Mutational analysis of a nanobody designed against a Shewanella HPt domain

The target is an HPt domain-containing protein from an unclassified Shewanella.

Target sequence: MINITALSDMFDGDTECVKELLGLYLECNADAATTIEAHYSTQDTEALFHVFHTLSGSLSNLCEEDAVPLIREAEGISKKGEMPSRQQIDVIQQHLSKIAEQVSLSV

Starting nanobody, numbered sequentially along the chain: QVQLVESGGGLVQPRGSLRLSCAASGFTSSIFMMSWYRQAPGKEREMVSTIYIRRGRTNYSDSVKGRFTISRDNAKNTVYLHMNSLKPEDTAVYYCNAFALDSNPWGQGTQVTVSS

Computed backbone of the complex, before any changes:
Amino acid sequence: MINITALSDMFDGDTECVKELLGLYLECNADAATTIEAHYSTQDTEALFHVFHTLSGSLSNLCEEDAVPLIREAEGISKKGEMPSRQQIDVIQQHLSKIAEQVSLSV
Amino acid sequence: QVQLVESGGGLVQPRGSLRLSCAASGFTSSIFMMSWYRQAPGKEREMVSTIYIRRGRTNYSDSVKGRFTISRDNAKNTVYLHMNSLKPEDTAVYYCNAFALDSNPWGQGTQVTVSS
């Protein structure tokens, strides 16, 4: 989950700035779970690495601390040319769904 | 990823003017905010000016207010620092920074030297 309080503190309590940043996240990452599933199904480890790298960077900048470690682990596996497990993918996709819901309610 | 390249530094006389440029490339649609920082030898890097890309809001450190202006050319993905009334204490390496959604890159820096 994104730590909205920590994120707001980074921007001196400017709630409109925070809403704009969360909107940008949705613009760039709305399809992330679907994209991960497609690349997993084709065993495209290079594409998985790139989507995980973008997500971990994006969520880390949004003060997210629950999913980021899990995404970074899967990122590292994919960088080596290996496939993350089905369970790792499922857990990441569950986190992304909850984060997308959180962001949608906050904008 | 976003990459940043600064330019426009140089040697200038006191009370002179200089314009720094920071060109962004790569995933520039992810850029939320761009900033100028500076670092004199033996000192910590300090914020000089910030611009929020979509809102256009700007902030300045007290030491440069009224003398420096930050602006952006959205079509060129370039941010400028217009420096006027330069003083010897403005001598530093000036760095561009971006807060992008997925990264927080820094440029390599450009030297500004104000002769005493």

All structures, and all gains or losses in binding described here, are computed estimates rather than measurements.

1. The predicted effect of F99L+L101G on binding is detrimental. In CDR3, F99 originally rests against target M10, F11, L21 and N61, whereas leucine reaches only the last two. Glycine removes the side chain with which L101 covers target L24, Y25, C28 and S58, and its backbone hydrogen bond goes to S58 instead of N61. Both mutations bury less nonpolar surface, which probably explains the decline. The starting sequence remains the working design.

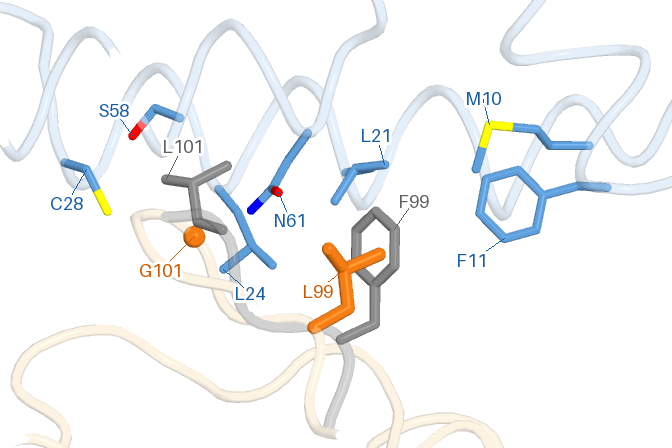
L101G and F99L near target M10, F11, L21, L24, C28, S58 and N61, with old side chains in gray, new ones in orange and target residues in blue. Dashes in these pictures mark polar contacts in a single prediction; the discussion ignores those that don't recur across predictions.

2. S30D+F32V is a heavy loser in predicted binding. The variant has no reliable docked position, so its contacts cannot be read. Within CDR1, S30 only grazes target L24, but F32 lies against target F11, C17, E20 and L21. Valine may be too short to span that patch, and aspartate adds negative charge near an acidic surface. The pair is discarded.

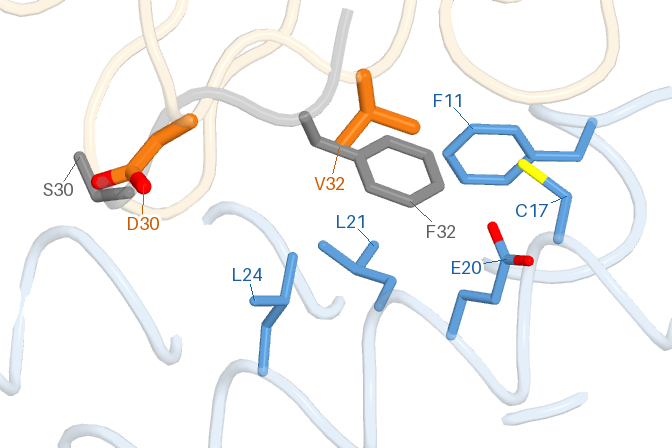
F32V and S30D beside target F11, C17, E20, L21 and L24.

3. If the binder takes on S29R+R54F, its engagement with the target is expected to weaken. In CDR1, arginine turns a marginal contact with target L24 into a salt bridge with target E27. In CDR2, however, position 54 gives up its own bridge to E27, and the phenylalanine settles against target E20. The bridge thus merely changes hands, an aromatic ring meets a charged partner, and binder F99 loses target L21. Neither mutation is kept.

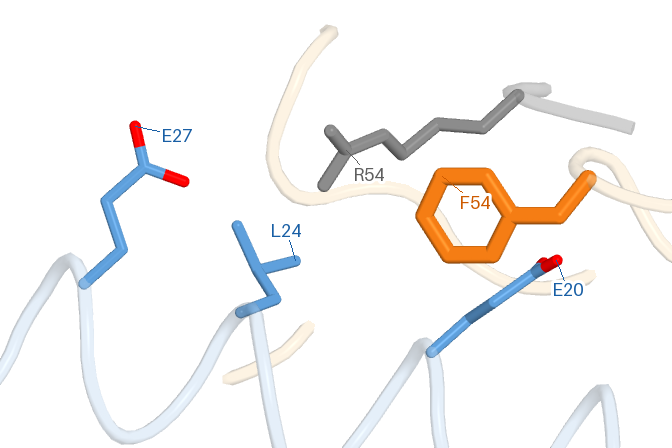
R54F with target E20, L24 and E27.

4. The computed effect of S29G+F32Y+S103P is severely detrimental, and the variant is dropped. No dependable complex emerges. Tyrosine would bring a hydroxyl to the largely nonpolar patch around target F11 and L21. The two serines barely meet target L24 and N61, but glycine could loosen CDR1 and proline could distort CDR3. Any of the three may be responsible.

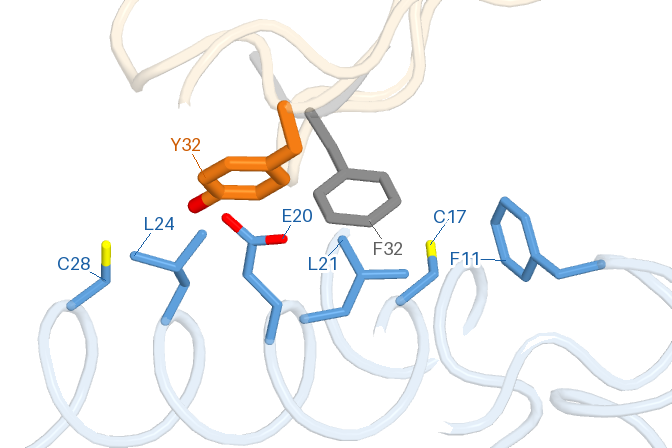
F32Y among target F11, C17, E20, L21, L24 and C28.

5. F99M+S103D counts as a major loss for predicted binding. Again the nanobody cannot be placed with confidence. Methionine lacks the broad ring that F99 lays against target M10, F11, L21 and N61, while aspartate puts a charge where S103 skims N61. These are plausible liabilities that the variant cannot separate, and the working design stands.

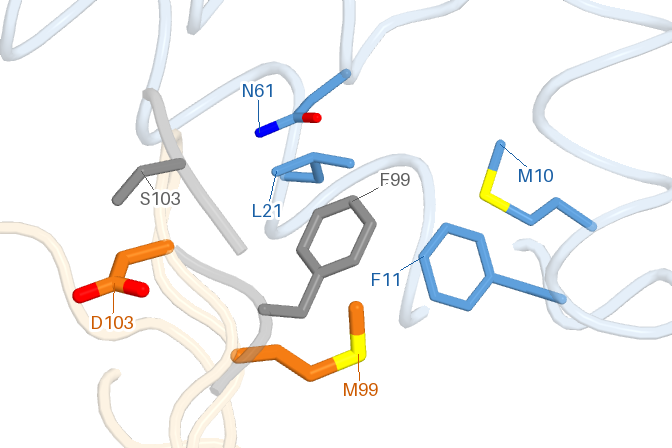
F99M and S103D near target M10, F11, L21 and N61.

6. With F27S+A100K, engagement is predicted to be impaired. Serine abandons the contact between F27, in CDR1, and target C28. Lysine preserves the hydrogen bond from position 100 to target N61, as befits a bond made through the backbone, but adds no contact. The missing ring is the more visible cost, although binder M33 gains a contact with target F11. The pair is not retained.

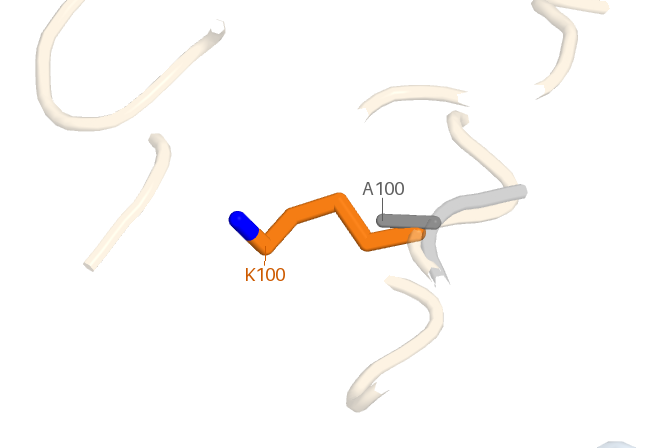
A100K, with no target residue close enough to be drawn.

7. The modelled effect of S29R+F32M on binding is favorable. R29 again bridges to target E27, and binder R54 loses that partner. Methionine keeps the contacts of F32 with target F11, C17 and L21, though not E20. Elsewhere, target D12 gains a hydrogen bond from binder Y52 and a salt bridge from binder R57, and binder L101 reaches target L21. A flexible chain at 32 may let the neighboring loops settle closer, but the mutation is not tested alone. This variant becomes the working design.

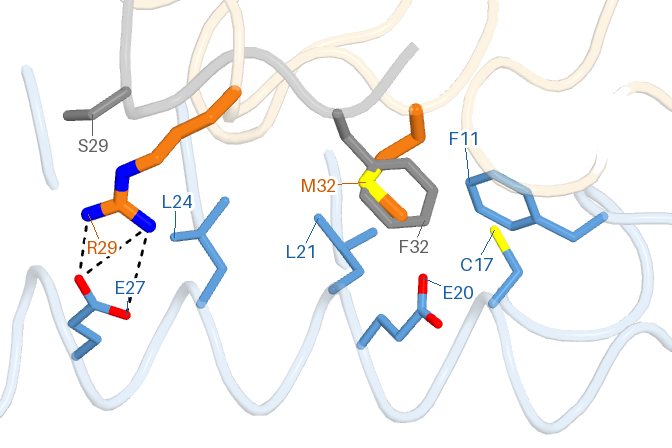
F32M and S29R with target F11, C17, E20, L21, L24 and E27.

8. M32F+Y52L+A100S comes out a loser in predicted binding. The restored phenylalanine touches more of the target than methionine does, adding E20 and L24, and serine retains the backbone bond to target N61. In CDR2, however, L52 loses the tyrosine's hold on target F11 and D12. Binder F27 leaves target C28, and binder R29 and R57 lose bridges to target E27 and D12, although binder R54 regains E27. Wider contact at one position evidently need not improve the whole, and all three mutations are set aside.

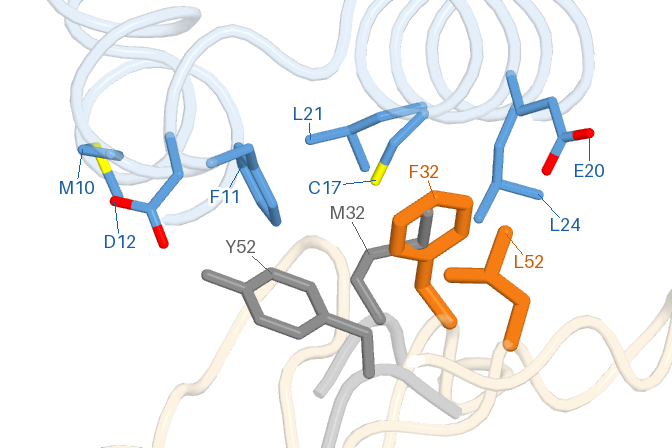
M32F and Y52L near target F11, D12, C17, E20, L21 and L24.

9. If the binder acquires M33R+Y52L, its engagement is expected to be enhanced. Arginine exchanges the contact of M33, in CDR1, with target F11 for a hydrogen bond to the backbone of target M10. Leucine now lies against target F11 and D14, even as the hydrogen bond and salt bridge to target D12 disappear. Since Y52L also occurs in variant 8, its value appears to depend on its neighbors. Both mutations join the working design.

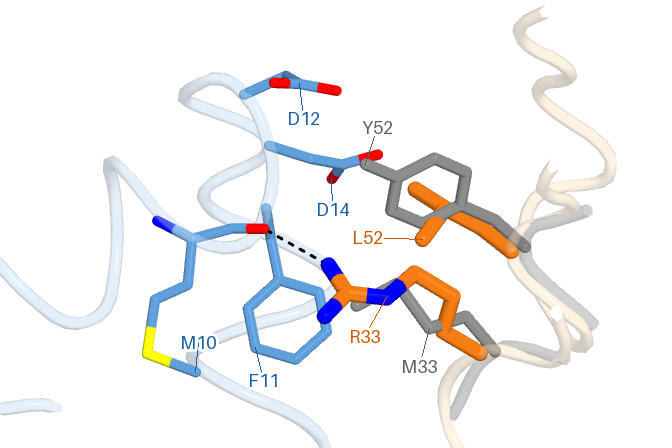
Y52L and M33R beside target M10, F11, D12 and D14.

10. The predicted effect of L101G+D102N is strongly detrimental. L101 has been covering target L21, L24, Y25, C28 and S58 and bonding through its backbone to N61; glycine barely brushes L21 and L24. Asparagine also loses the contact of D102 with target S58. New salt bridges from binder R54 and R57 to target D12, D14 and E16 do not rescue the variant, suggesting that charge pairing cannot replace the buried leucine. The working design is unchanged.

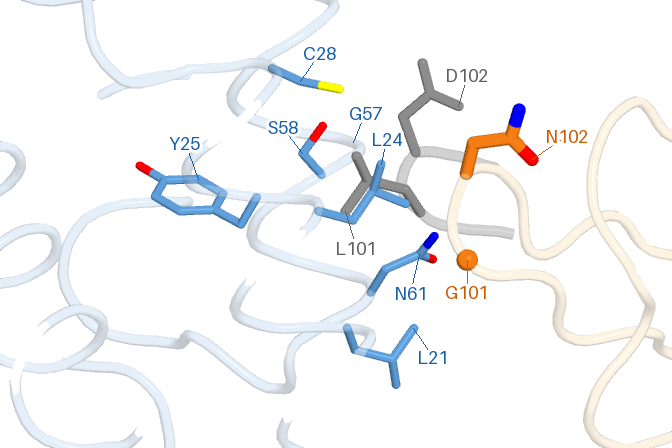
L101G and D102N against target L21, L24, Y25, C28, S58 and N61.

11. R33D+D102K ranks as a large loss for computed binding and is rejected. Both charges are reversed, and no credible binding arrangement results. Aspartate cannot donate the hydrogen bond that R33 offers the target M10 backbone, and it might be repelled by nearby acidic residues. Lysine replaces a short side chain resting on target S58. The contribution of each is unresolved.

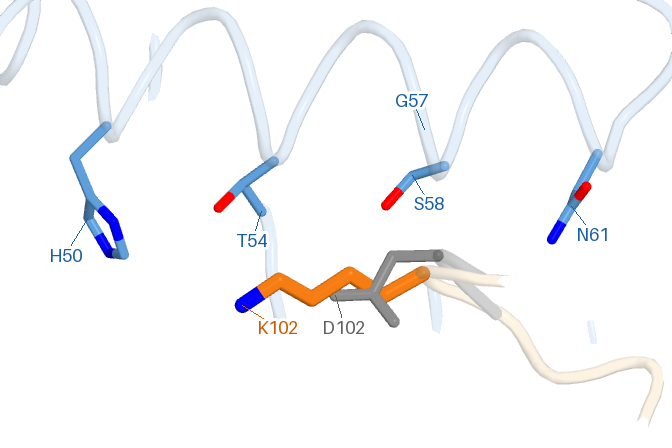
D102K near target H50, T54, G57, S58 and N61.

12. With S30F+F99D, engagement is expected to be greatly impaired. F30 gains contacts with target L24 and C28, but binder F27 loses C28, so the gain is partly an exchange. D99 keeps none of the phenylalanine's contacts with target M10, F11, L21 and N61, and binder L52 also leaves F11. A short carboxylate is probably ill suited to this nonpolar surface. The variant is abandoned.

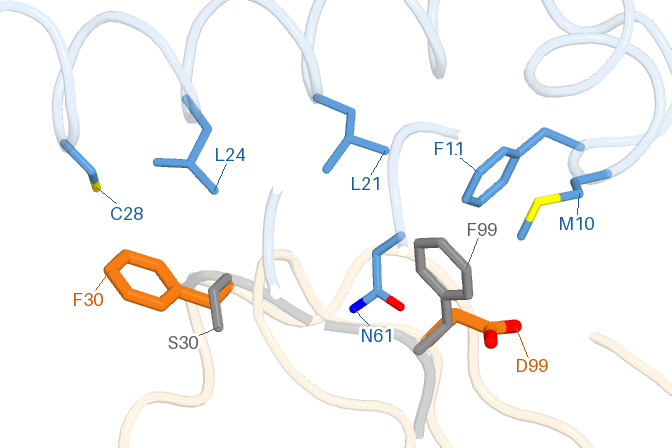
F99D and S30F with target M10, F11, L21, L24, C28 and N61.

13. The modelled effect of R57E+L101F is highly detrimental. In CDR2, a salt bridge to target D14 gives way to two negative charges close together. F101 retains most of the leucine's contacts but loses target L21, and binder N104 loses its hydrogen bond to target N61. Repulsion is a likely cause, although the bulkier ring may contribute. Neither mutation goes forward.

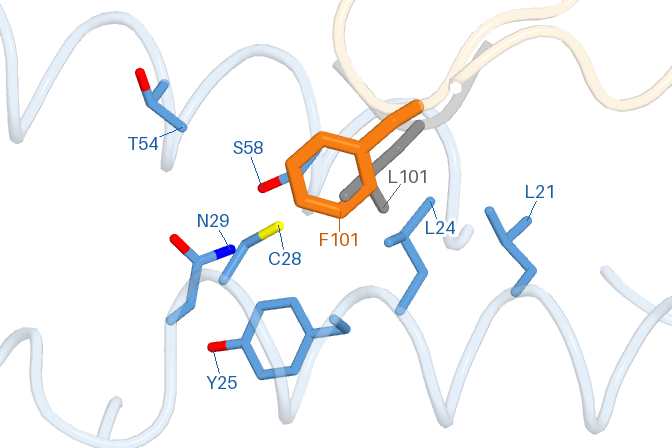
L101F among target L21, L24, Y25, C28, T54 and S58.

14. R33I+D102Y is a loser for predicted binding. Isoleucine trades the hydrogen bond to the target M10 backbone for contact with target F11. Tyrosine reaches target C28 and T54 as well as S58. Binder R54 gains a bridge to target E20, while binder L52 and R55 lose target D14 and E16. These mixed changes do not clearly explain the decline, and the working design stays as it is.

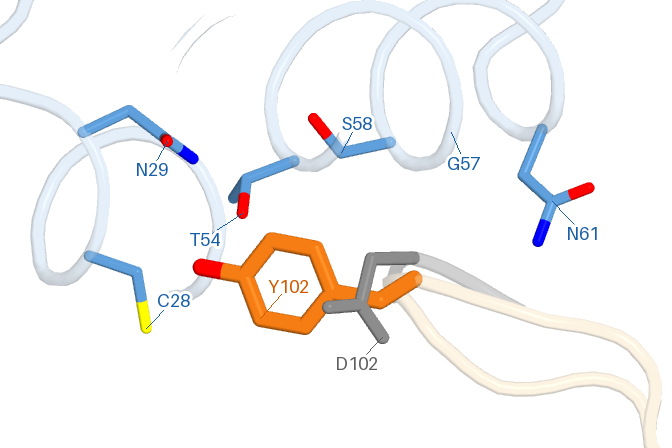
D102Y beside target C28, T54, G57, S58 and N61.

15. If the current working design takes on F99M+S103D, its engagement is predicted to fall steeply. Unlike in variant 5, the contacts can be inspected. M99 holds target M10 and N61 but loses F11 and L21, and D103 still only skims N61. Binder R33 also loses its bond to the target M10 backbone. This supports a need for the ring at 99, though the aspartate accompanies the methionine both times. The pair is again discarded.

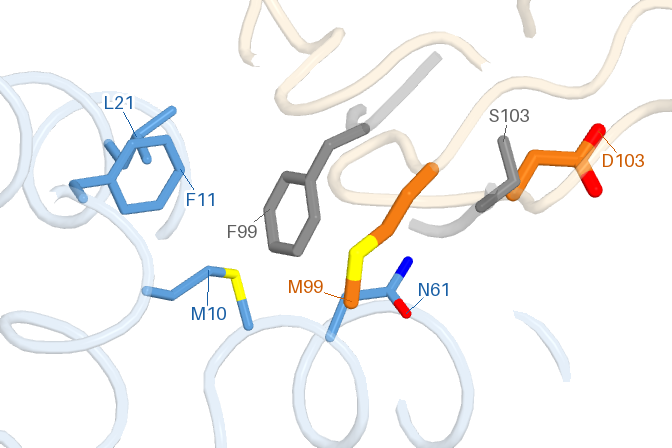
F99M and S103D with target M10, F11, L21 and N61.

16. The computed effect of F99Y+L101E on binding is severely detrimental. No trustworthy docking is obtained. Tyrosine adds a hydroxyl to the ring that meets target M10 and F11, and glutamate brings a charge to the surface of target L21, L24 and Y25. Burying either polar group could be costly, so the result does not condemn tyrosine alone. Both are left out.

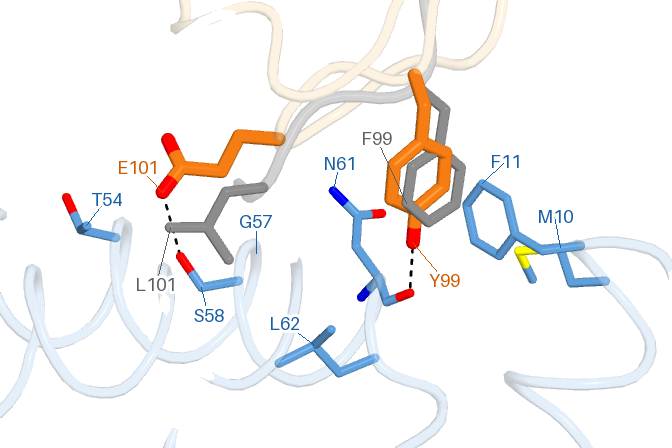
L101E and F99Y near target M10, F11, S58, N61 and L62.

17. R29V+M32K+D102Q is a winner for predicted binding. Valine surrenders the bridge to target E27 and only grazes target L24. K32 lies along target F11, C17 and L21 and turns the methionine's contact with E20 into a salt bridge, so both its hydrocarbon stem and its charged tip find suitable partners. Glutamine shifts position 102 from target S58 to T54, removing a negative charge. Binder R54 gains a bridge to target D14, while binder R33 loses its bond to target M10. The lysine offers an attractive explanation, but the gain belongs to the three together, and all are kept.

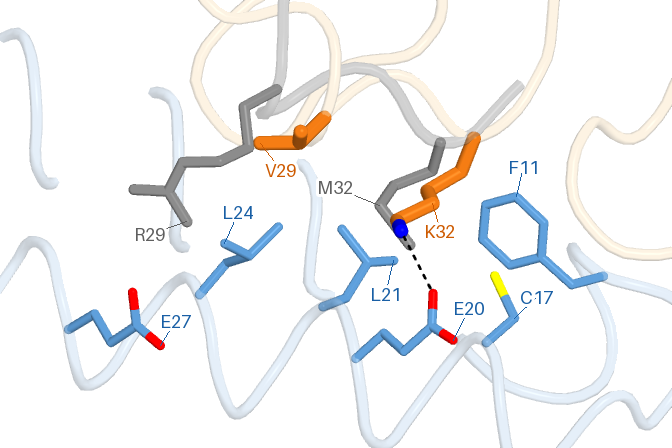
M32K and R29V with target F11, C17, E20, L21, L24 and E27.

Variant 17 is the best design overall. It differs from the start by S29V+F32K+M33R+Y52L+D102Q, has a confidently modelled interface and is predicted to bind far better.

Final sequence: QVQLVESGGGLVQPRGSLRLSCAASGFTVSIKRMSWYRQAPGKEREMVSTILIRRGRTNYSDSVKGRFTISRDNAKNTVYLHMNSLKPEDTAVYYCNAFALQSNPWGQGTQVTVSS

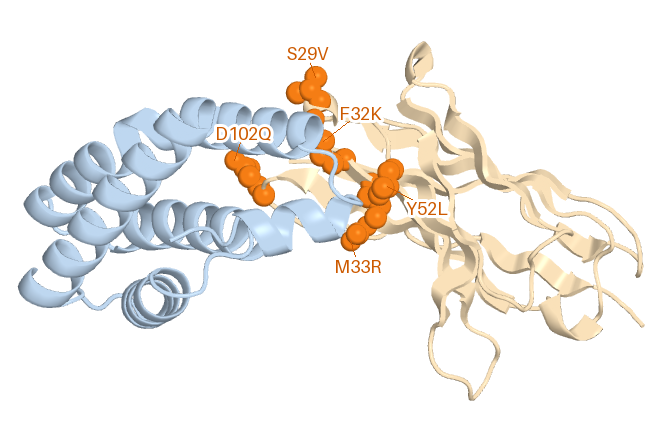
The whole final complex, with the target in pale blue, the binder in pale orange and the side chains that differ from the start as orange spheres.

The predictions favor a binder with a nonpolar CDR3 core: phenylalanine at 99 against target M10 and F11, and leucine at 101 against target L21, L24, Y25, S58 and L62. Target N61 takes hydrogen bonds from the binder backbone at 100 and 101 and from binder N104. In CDR1, the favored arrangement has F27 on target C28 and a long, flexible side chain at 32, with lysine able to cover target F11, C17 and L21 while pairing with E20. In CDR2, it has L52 on target F11 and arginines at 54, 55 and 57 facing target D12 and D14. A salt bridge to target E27 appears dispensable. Although every mutation is tested in combination, the predictions argue against shrinking or adding polarity to positions 99 and 101, removing the ring at 27, and introducing acidic side chains along this already acidic face.